# Recognizing the loops of an HMA domain with an antibody Fv

A surface made of short loops, small side chains and exposed backbone offers an antibody little hydrophobic area to bury, and each polar group stripped of water needs a new partner. This was the problem posed by a site on an HMA domain-containing protein from the Sinorhizobium/Ensifer group. All structures and binding outcomes described here were computed, not measured.

Target sequence: MQNYKIDNMTCGHCAGNVQKAILSVDPQATVKVDLGSREVSVETVAAPGPIAEALKAAGYESLQL

Starting Fv: VH: EVTLKESGPALVKPTQTLTLTCTFSGFSLTTSGVGVGWIRQPPGKALEWLANIFGDDYKEYNPSLKNRLTISKDTSKNQVVLTMTNMDPVDTATYYCARLRSLTITVWGQGTMVTVSS VL: DIQMTQSPSSLSASVGDRVTITCLASEDILNYLAWYQQKPGKAPKLLIYAASTLESGVPSRFSGSGSGTDYTLTISSLQPEDFATYYCQQDYSDARTFGGGTKVEIK

Folding the sequences together gives this model.
Amino acid sequence: MQNYKIDNMTCGHCAGNVQKAILSVDPQATVKVDLGSREVSVETVAAPGPIAEALKAAGYESLQL
Amino acid sequence: EVTLKESGPALVKPTQTLTLTCTFSGFSLTTSGVGVGWIRQPPGKALEWLANIFGDDYKEYNPSLKNRLTISKDTSKNQVVLTMTNMDPVDTATYYCARLRSLTITVWGQGTMVTVSS
Amino acid sequence: DIQMTQSPSSLSASVGDRVTITCLASEDILNYLAWYQQKPGKAPKLLIYAASTLESGVPSRFSGSGSGTDYTLTISSLQPEDFATYYCQQDYSDARTFGGGTKVEIK
């Protein structure tokens, strides 16, 4: 389980883009978004580095919690 | 049991500033992903979202009203305060505060009617 | 702004009827949609979130469906306590707009 804070993930549109970026690294990942805390939980076999890089490339700077 | 109660003036004159307080119980604003929001409803009309505040002090405002709204919290008192400037008769409505889980409005207060007239 | 158009604006129905209310978004909102019930003189109550997930404590006769721009609230067998106004709301965009409401009245 990897958890990320994404300060500019503020609405459903942003959440959709974040999920898309994560799934581009691991199509089998389970992605759970909490827009109230602006956090995402990811169940994945991928390493955190590639996930954070994909998020950044999509415009979503992240902090792993 | 989760409850929220709105308090403030029932009557405001045009151009004045409205200050509303939401006092809540049964939850803490320090809980991750939990927030308090404000929604209003003019008589006989649809609901309109105004503002949200979350435990980490993150705030969001309806873009069409952003220049008129300020939201703040006092976590120790279980209170959230909404301020709306330059009130106009079109702002006459029932004002609700509500608990949010994520962005979803899960529990509403009873509402308070605010009339704006001379 | 994403506009939310509810239809019909009102309807009359009898106890036991199947009732369908629609909500049309002006663009794809990817299931970021909630349904609320409001009885006269009362605050709204959450029924459904994420387009189809029933809120805890809400009767199973309520269901939500749809995707993209078209969403539906269904009441499978209308009960006397279900006569109310129903609102959809999107939180896909920063405006978080509500639909205009659908009033369900006794026939």
């Amino acid at each position: 389980m990897q958890n990320y804070k994404i300060d500019n993930m503020t609405c459903g549109h942003c959440a959709g883009n974040v999920q898309k970026a994560i799934l581009s690294v691991d199509p089998q990942a389970t992605v759970k978004v909490d827009l109230g805390s602006r956090e995402v939980s990811v169940e994945t076999v991928a390493a955190p580095g590639p996930i954070a890089e994909a998020l950044k490339a999509a415009g979503y700077e992240s902090l792993q919690l | 049991e989760v409850t929220l109660k709105e308090s403030g003036p029932a009557l405001v004159k045009p151009t004045q500033t409205l200050t509303l307080t939401c006092t809540f119980s049964g939850f803490s604003l320090t809980t991750s992903g939990v927030g308090v929001g404000w929604i209003r409803q003019p008589p006989g009309k649809a609901l309109e979202w105004l503002a949200n505040i979350f435990g980490d002090d993150y705030k969001e405002y309806n873009p069409s009203l952003k220049n008129r709204l300020t939201i703040s919290k006092d976590t120790s008192k279980n209170q959230v305060v909404l301020t709306m400037t330059n009130m106009d008769p079109v702002d006459t409505a029932t004002y609700y505060c509500a608990r949010l889980r994520s962005l979803t409005i899960t529990v509403w207060g009873q509402g308070t009617m605010v009339t704006v007239s001379s | 702004d994403i506009q939310m158009t509810q239809s019909p604006s009102s309807l009359s129905a009898s106890v036991g009827d199947r009732v369908t209310i629609t909500c049309l978004a002006s663009e794809d909102i990817l299931n970021y949609l909630a349904w609320y019930q409001q009885k006269p003189g009362k605050a709204p109550k959450l029924l459904i979130y994420a387009a189809s997930t029933l809120e805890s404590g809400v009767p199973s006769r309520f269901s939500g469906s749809g995707s993209g721009t078209d969403y539906t609230l269904t009441i499978s067998s209308l009960q006397p306590e279900d006569f109310a106004t129903y609102y959809c709301q999107q939180d896909y965009s920063d405006a978080r707009t509500f639909g205009g409401g659908t009033k369900v009245e006794i026939k």

Residues were numbered sequentially along each chain, and binder residues are marked heavy or light. In the starting model, heavy Asp56 formed salt bridges with target Lys5 and Arg38, while the third light-chain loop hydrogen-bonded to the backbone of target Thr10, Gly12 and His13.

## 1. Heavy 58 and light 32

Due to the edits heavy tyrosine 58 to alanine and light tyrosine 32 to phenylalanine, the predicted interaction was severely undermined. Heavy Tyr58 had rested against target Arg38, and light Tyr32 against target Gly12. The mutant could not be placed reliably on the target. Losing a whole ring probably mattered more than losing a hydroxyl, but the pair did not separate the two.

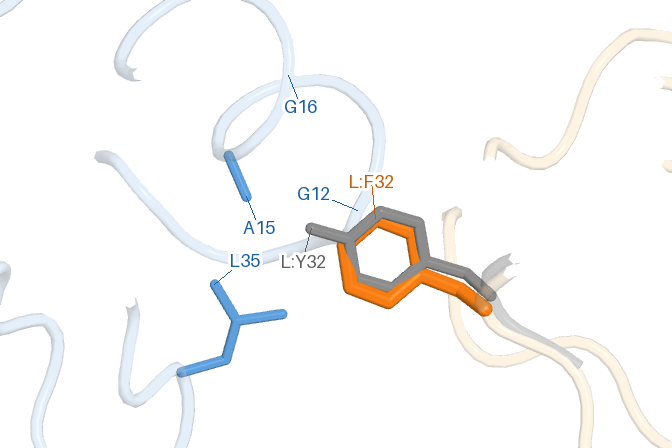
Light tyrosine 32 to phenylalanine, overlaid on the earlier pose near target Gly12 and Leu35, with the old side chain gray, the new one orange and target residues blue. In every panel, a dashed line is a polar contact in that particular model; the text counts only contacts that most of the models share.

## 2. Heavy 60 and 102, light 32 and 92

Against the target, the mutant combining heavy glutamate 60 to aspartate, heavy serine 102 to arginine, light tyrosine 32 to phenylalanine and light tyrosine 92 to isoleucine was predicted to perform far worse than the running best, still the starting design. Heavy Glu60 had grazed target Thr10, and heavy Ser102 had hydrogen-bonded to the backbone of target Leu35. Both light tyrosines had covered target Gly12. No dependable arrangement emerged, perhaps because arginine was too long for the serine's place.

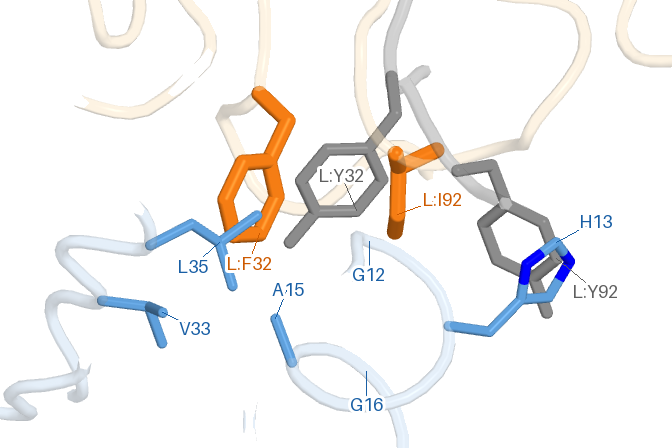
Light tyrosine 92 to isoleucine and light tyrosine 32 to phenylalanine, near target Gly12, His13 and Leu35.

## 3. Heavy 102 and light 92

As far as predicted binding went, heavy serine 102 to arginine with light tyrosine 92 to valine was strongly detrimental, leaving no well-defined complex. Light Tyr92 had lain against target Gly12 and His13 and bonded to both, backbone to backbone. Valine, like isoleucine, branches next to the main chain and may have distorted those bonds. The recurring arginine was an equally plausible cause.

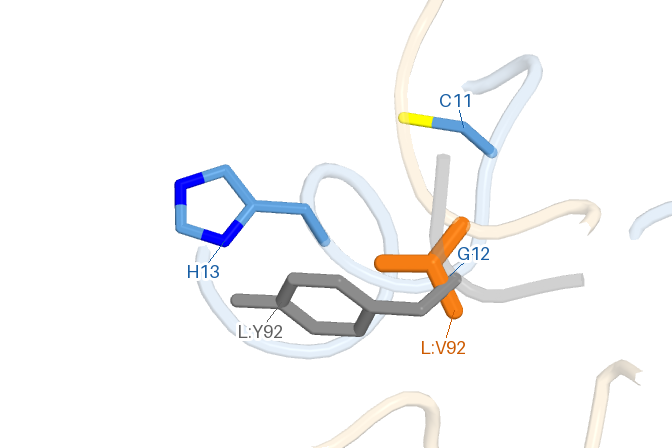
Light tyrosine 92 to valine, beside target Cys11, Gly12 and His13.

## 4. Heavy 102, light 91, 92 and 94

Heavy serine 102 to glycine, light aspartate 91 to asparagine, light tyrosine 92 to methionine and light aspartate 94 to lysine: a better predicted binder. All four edits entered the running best.

Light Asn91 and Met92 kept the backbone hydrogen bonds, and the unbranched methionine still covered target Gly12 and His13. Where light Asp94 had only brushed target Thr10 and Cys11, the longer lysine reached the backbone of target Asn8 and lay along Cys11. Heavy Gly102 gave up the bond to target Leu35. Elsewhere, heavy Phe54 left target Gly36, heavy Tyr58 gained contact with target Asp7 and Asn8, and heavy Asp56 came near the like charge of Asp7. The lysine's reach may have outweighed these costs, although no edit was isolated.

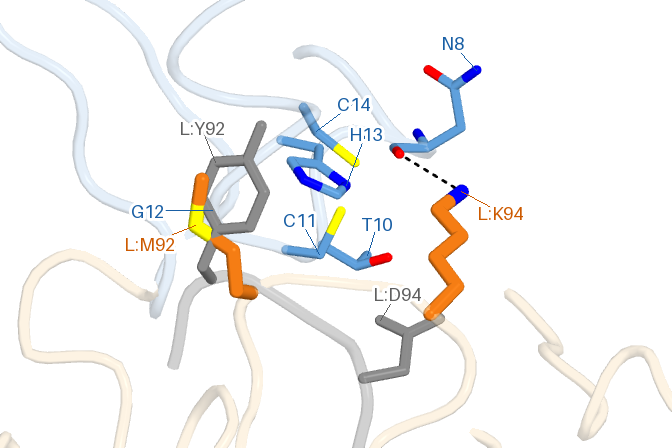
Light tyrosine 92 to methionine and light aspartate 94 to lysine, with target Asn8, Cys11, Gly12 and His13.

## 5. Heavy 32, 54 and 103, light 91

The edits were heavy serine 32 to glycine, heavy phenylalanine 54 to histidine, heavy leucine 103 to phenylalanine and light asparagine 91 to leucine; computed binding was greatly weakened relative to the running best. The first two positions had made only glancing contacts. Heavy Leu103, however, had fitted against target Thr10 and Leu35, and light Asn91 had bonded to target Gly12. Crowding there was conceivable, but the mutant's placement was too uncertain to show it.

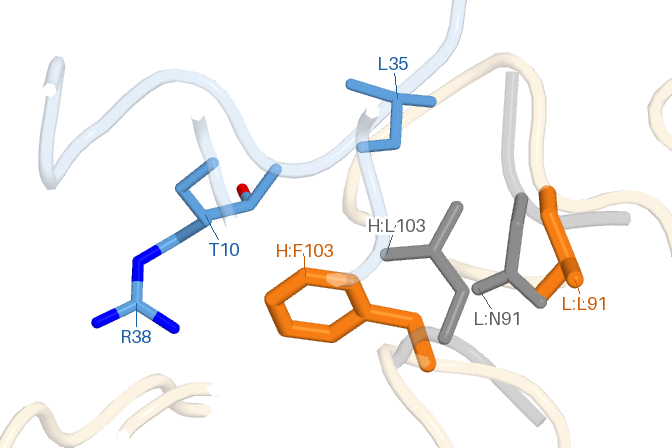
Heavy leucine 103 to phenylalanine and light asparagine 91 to leucine, with target Thr10, Leu35 and Arg38.

## 6. Heavy 58 and 103

With heavy tyrosine 58 to lysine and heavy leucine 103 to histidine, the binder was predicted to rank far below the running best and had no settled position. Heavy Tyr58 had spanned target Asp7, Asn8, Thr10 and Arg38. Lysine might have paired with Asp7, but it lacked a flat face and risked repelling Arg38. Histidine, meanwhile, brought a polar ring to the patch at target Leu35.

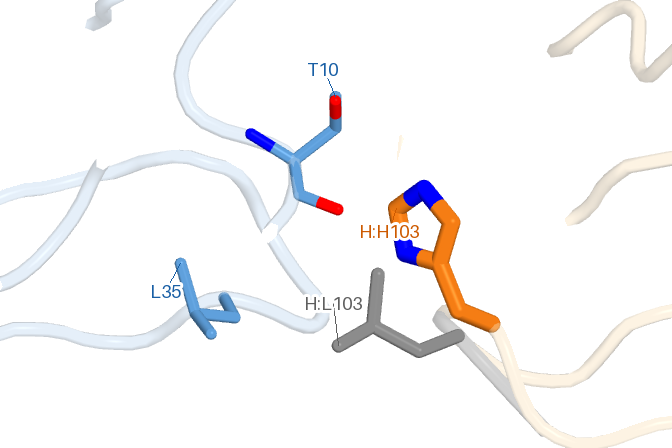
Heavy leucine 103 to histidine, overlaid on the earlier pose beside target Thr10 and Leu35.

## 7. Heavy 60, 102 and 103, light 92

Due to heavy glutamate 60 to aspartate, heavy glycine 102 to asparagine, heavy leucine 103 to glycine and light methionine 92 to tyrosine, the modelled interaction was badly undermined, and its geometry became unclear. Heavy Glu60 had hydrogen-bonded to target Thr10. Tyrosine at light 92 had already made the same contacts as methionine in the starting design, so a likelier liability was removing the leucine that covered target Thr10 and Leu35.

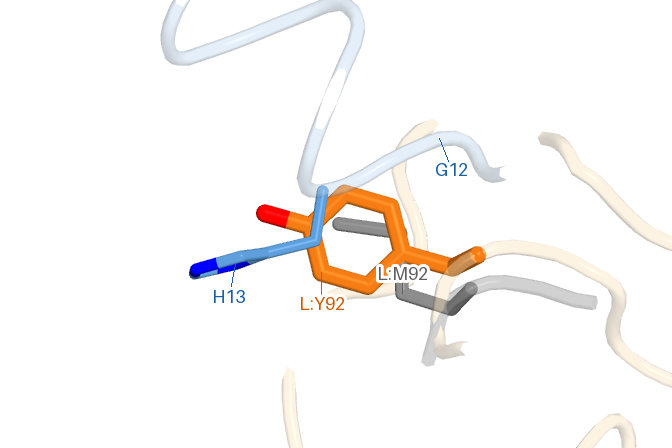
Light methionine 92 to tyrosine, beside target Gly12 and His13.

## 8. Heavy 58 and light 96

Against the target, the mutant with heavy tyrosine 58 to glutamine and light arginine 96 to lysine performed far worse in prediction than the running best, yielding no credible complex. Light Arg96 had hydrogen-bonded to both the backbone and the side chain of target Thr10. Lysine kept the charge but lacked the forked group suited to such bridging, and glutamine presumably could not replace the broad contact of heavy Tyr58.

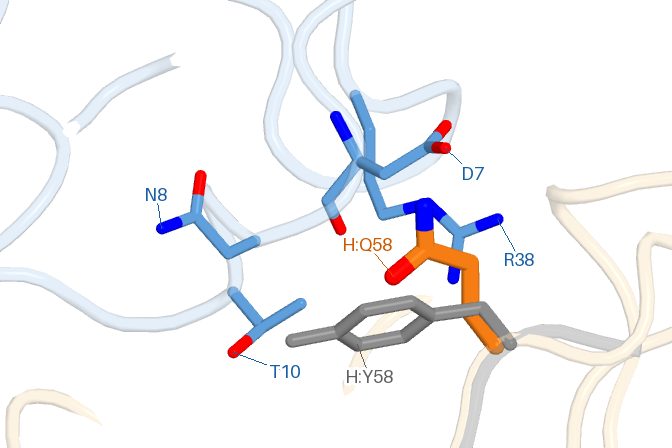
Heavy tyrosine 58 to glutamine, overlaid on the earlier pose with target Asp7, Asn8, Thr10 and Arg38.

## 9. Heavy 32 and 54

For computed binding, heavy serine 32 to tyrosine with heavy phenylalanine 54 to aspartate was highly detrimental. Heavy Ser32 had skimmed target Lys5 and Gly36 through Arg38, and heavy Phe54 had just reached Arg38. These slight contacts did not explain so large a loss, and the new ones could not be established.

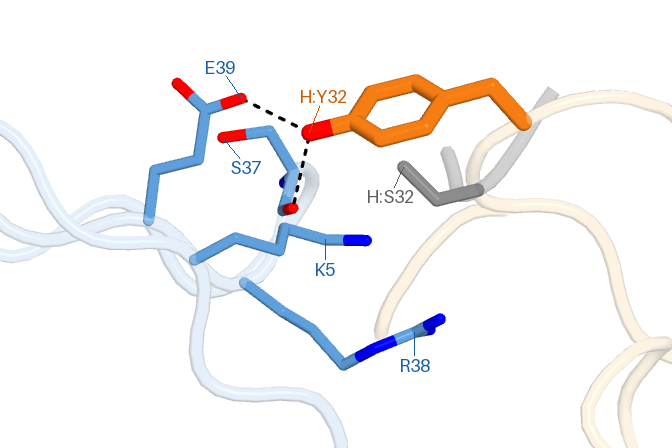
Heavy serine 32 to tyrosine, near target Lys5, Ser37 and Arg38.

## 10. Heavy 54 and 60

Heavy phenylalanine 54 to tryptophan and heavy glutamate 60 to aspartate: a better binder in the model. Both edits were carried forward.

Heavy Trp54 lay against target Thr10 and Arg38, suggesting that the larger ring filled space that phenylalanine had left open. Heavy Asp60 kept the hydrogen bond to Thr10 while losing the glutamate's packing. New hydrogen bonds also joined heavy Ser32 to the backbone of target Ser37, and light Lys94 to target Thr10. The aspartate, present in two much weaker predicted binders, was thus acceptable in this company.

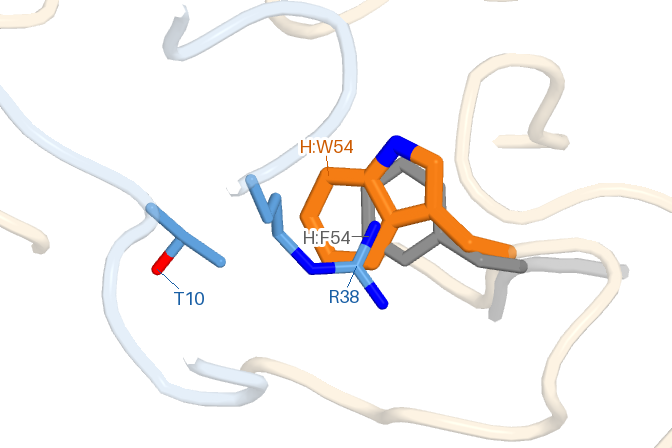
Heavy phenylalanine 54 to tryptophan, with target Thr10 and Arg38.

## 11. Heavy 105 and light 30

The edits were heavy isoleucine 105 to proline and light leucine 30 to aspartate; predicted binding was essentially unchanged relative to the running best. Neither position touched the target consistently before or after, which fitted the result. The pair was not kept.

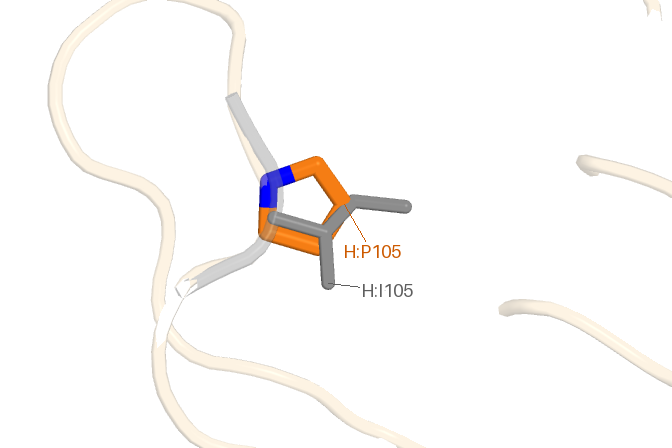
Heavy isoleucine 105 to proline, with no target residue near enough to draw.

## 12. Heavy 54 and 103, light 92 and 94

With heavy tryptophan 54 to phenylalanine, heavy leucine 103 to glycine, light methionine 92 to tyrosine and light lysine 94 to arginine, the binder was expected to rank far below the running best. Its orientation was unresolved. Both heavy edits withdrew bulk from around target Thr10, and arginine may not have reproduced the bonds from light Lys94 to target Asn8 and Thr10.

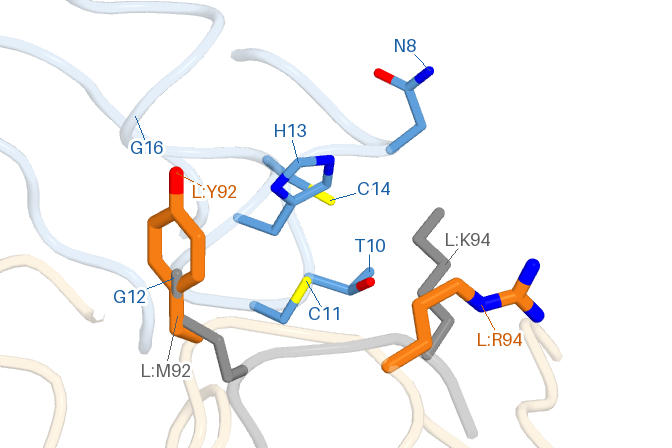
Light methionine 92 to tyrosine and light lysine 94 to arginine, near target Asn8 and Thr10 through Cys14.

## 13. Light 30 and 52

Due to light leucine 30 to aspartate and light serine 52 to aspartate, the predicted interaction was reinforced, and this mutant became the running best. Neither position made a lasting target contact in either form, so contacts did not explain the gain. The light 30 edit had earlier belonged to a neutral pair, but its different partner there prevented crediting light Asp52 alone.

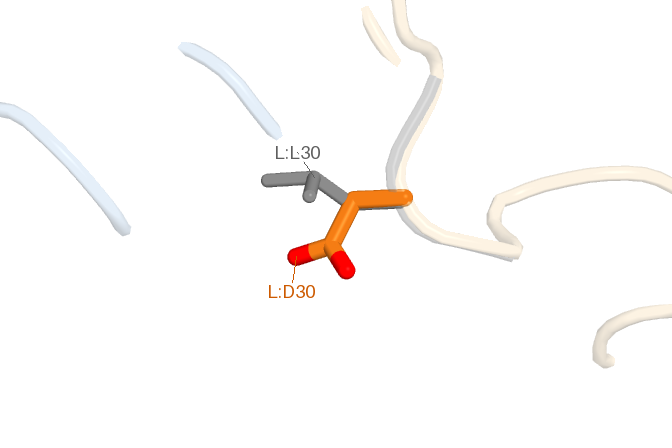
Light leucine 30 to aspartate, with no target residue within drawing range.

## 14. Heavy 54 and 58

Against the target, the mutant with heavy tryptophan 54 to tyrosine and heavy tyrosine 58 to asparagine was computed to perform far worse than the running best. Together, the old rings had covered target Asp7, Asn8, Thr10 and Arg38. Shrinking both probably broke up that surface, although no trustworthy structure was available to confirm it.

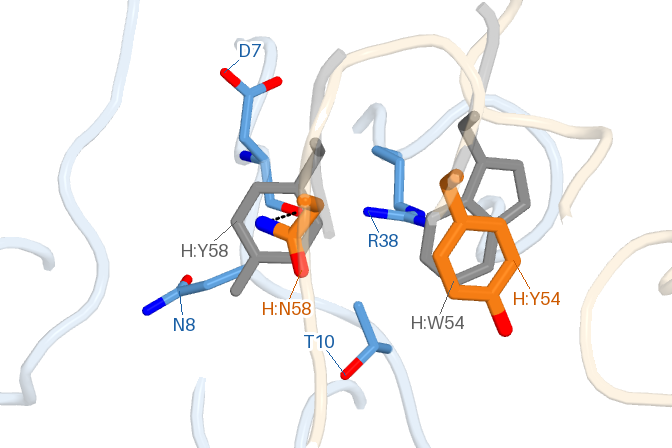
Heavy tyrosine 58 to asparagine and heavy tryptophan 54 to tyrosine, with target Asp7, Asn8, Thr10 and Arg38.

## 15. Heavy 56 and 103

As far as modelled binding went, heavy aspartate 56 to tryptophan with heavy leucine 103 to tyrosine was severely detrimental, and no clear binding mode remained. Tryptophan could not form the aspartate's salt bridges with target Lys5 and Arg38, a loss that probably exceeded any relief of repulsion from target Asp7. Tyrosine may also have been too large for the space beside target Leu35.

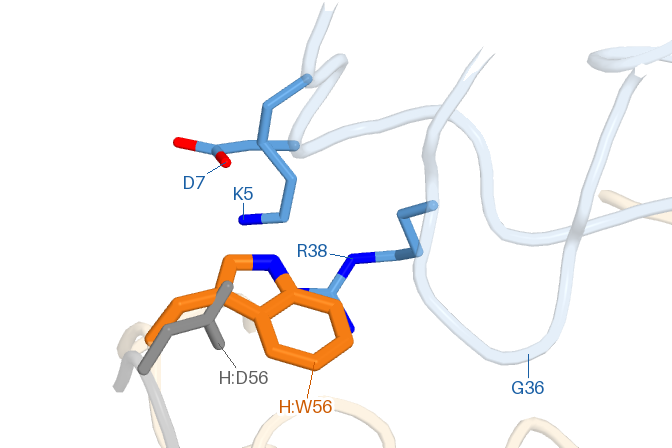
Heavy aspartate 56 to tryptophan, overlaid on the earlier pose with target Lys5, Asp7 and Arg38.

## What the target asked of a binder

The best design overall was mutant 13, predicted to bind far better than the start. It carried heavy Trp54, Asp60 and Gly102, and light Asp30, Asp52, Asn91, Met92 and Lys94.

Final Fv: VH: EVTLKESGPALVKPTQTLTLTCTFSGFSLTTSGVGVGWIRQPPGKALEWLANIWGDDYKDYNPSLKNRLTISKDTSKNQVVLTMTNMDPVDTATYYCARLRGLTITVWGQGTMVTVSS VL: DIQMTQSPSSLSASVGDRVTITCLASEDIDNYLAWYQQKPGKAPKLLIYAADTLESGVPSRFSGSGSGTDYTLTISSLQPEDFATYYCQQNMSKARTFGGGTKVEIK

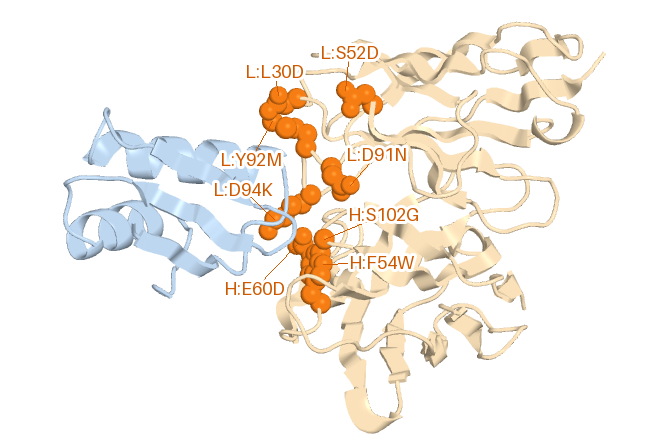
The final complex, with the target pale blue, the binder pale orange and side chains that differ from the start as orange spheres.

The predictions favored enclosing target Thr10, with packing from heavy Trp54, Tyr58 and Leu103 and hydrogen bonds from heavy Asp60, light Lys94 and light Arg96. This meant broad aromatic rings at heavy 54 and 58, a medium aliphatic side chain at heavy 103, an acceptor at heavy 60 and long donors at light 94 and 96. On one flank, they favored an acid at heavy 56 facing target Lys5 and Arg38. On the other, light 91 and 92 held target Gly12 and His13 through backbone bonds, with methionine or tyrosine accommodated at light 92. The aspartates at light 30 and 52 were favored as a pair, for no visible structural reason.

The predictions disfavored every mutant that removed the ring at heavy 58, replaced heavy Leu103 with glycine or a ring, or combined arginine at heavy 102 with valine or isoleucine at light 92. Because edits always came in groups, these preferences were firmer for the combinations than for any single residue.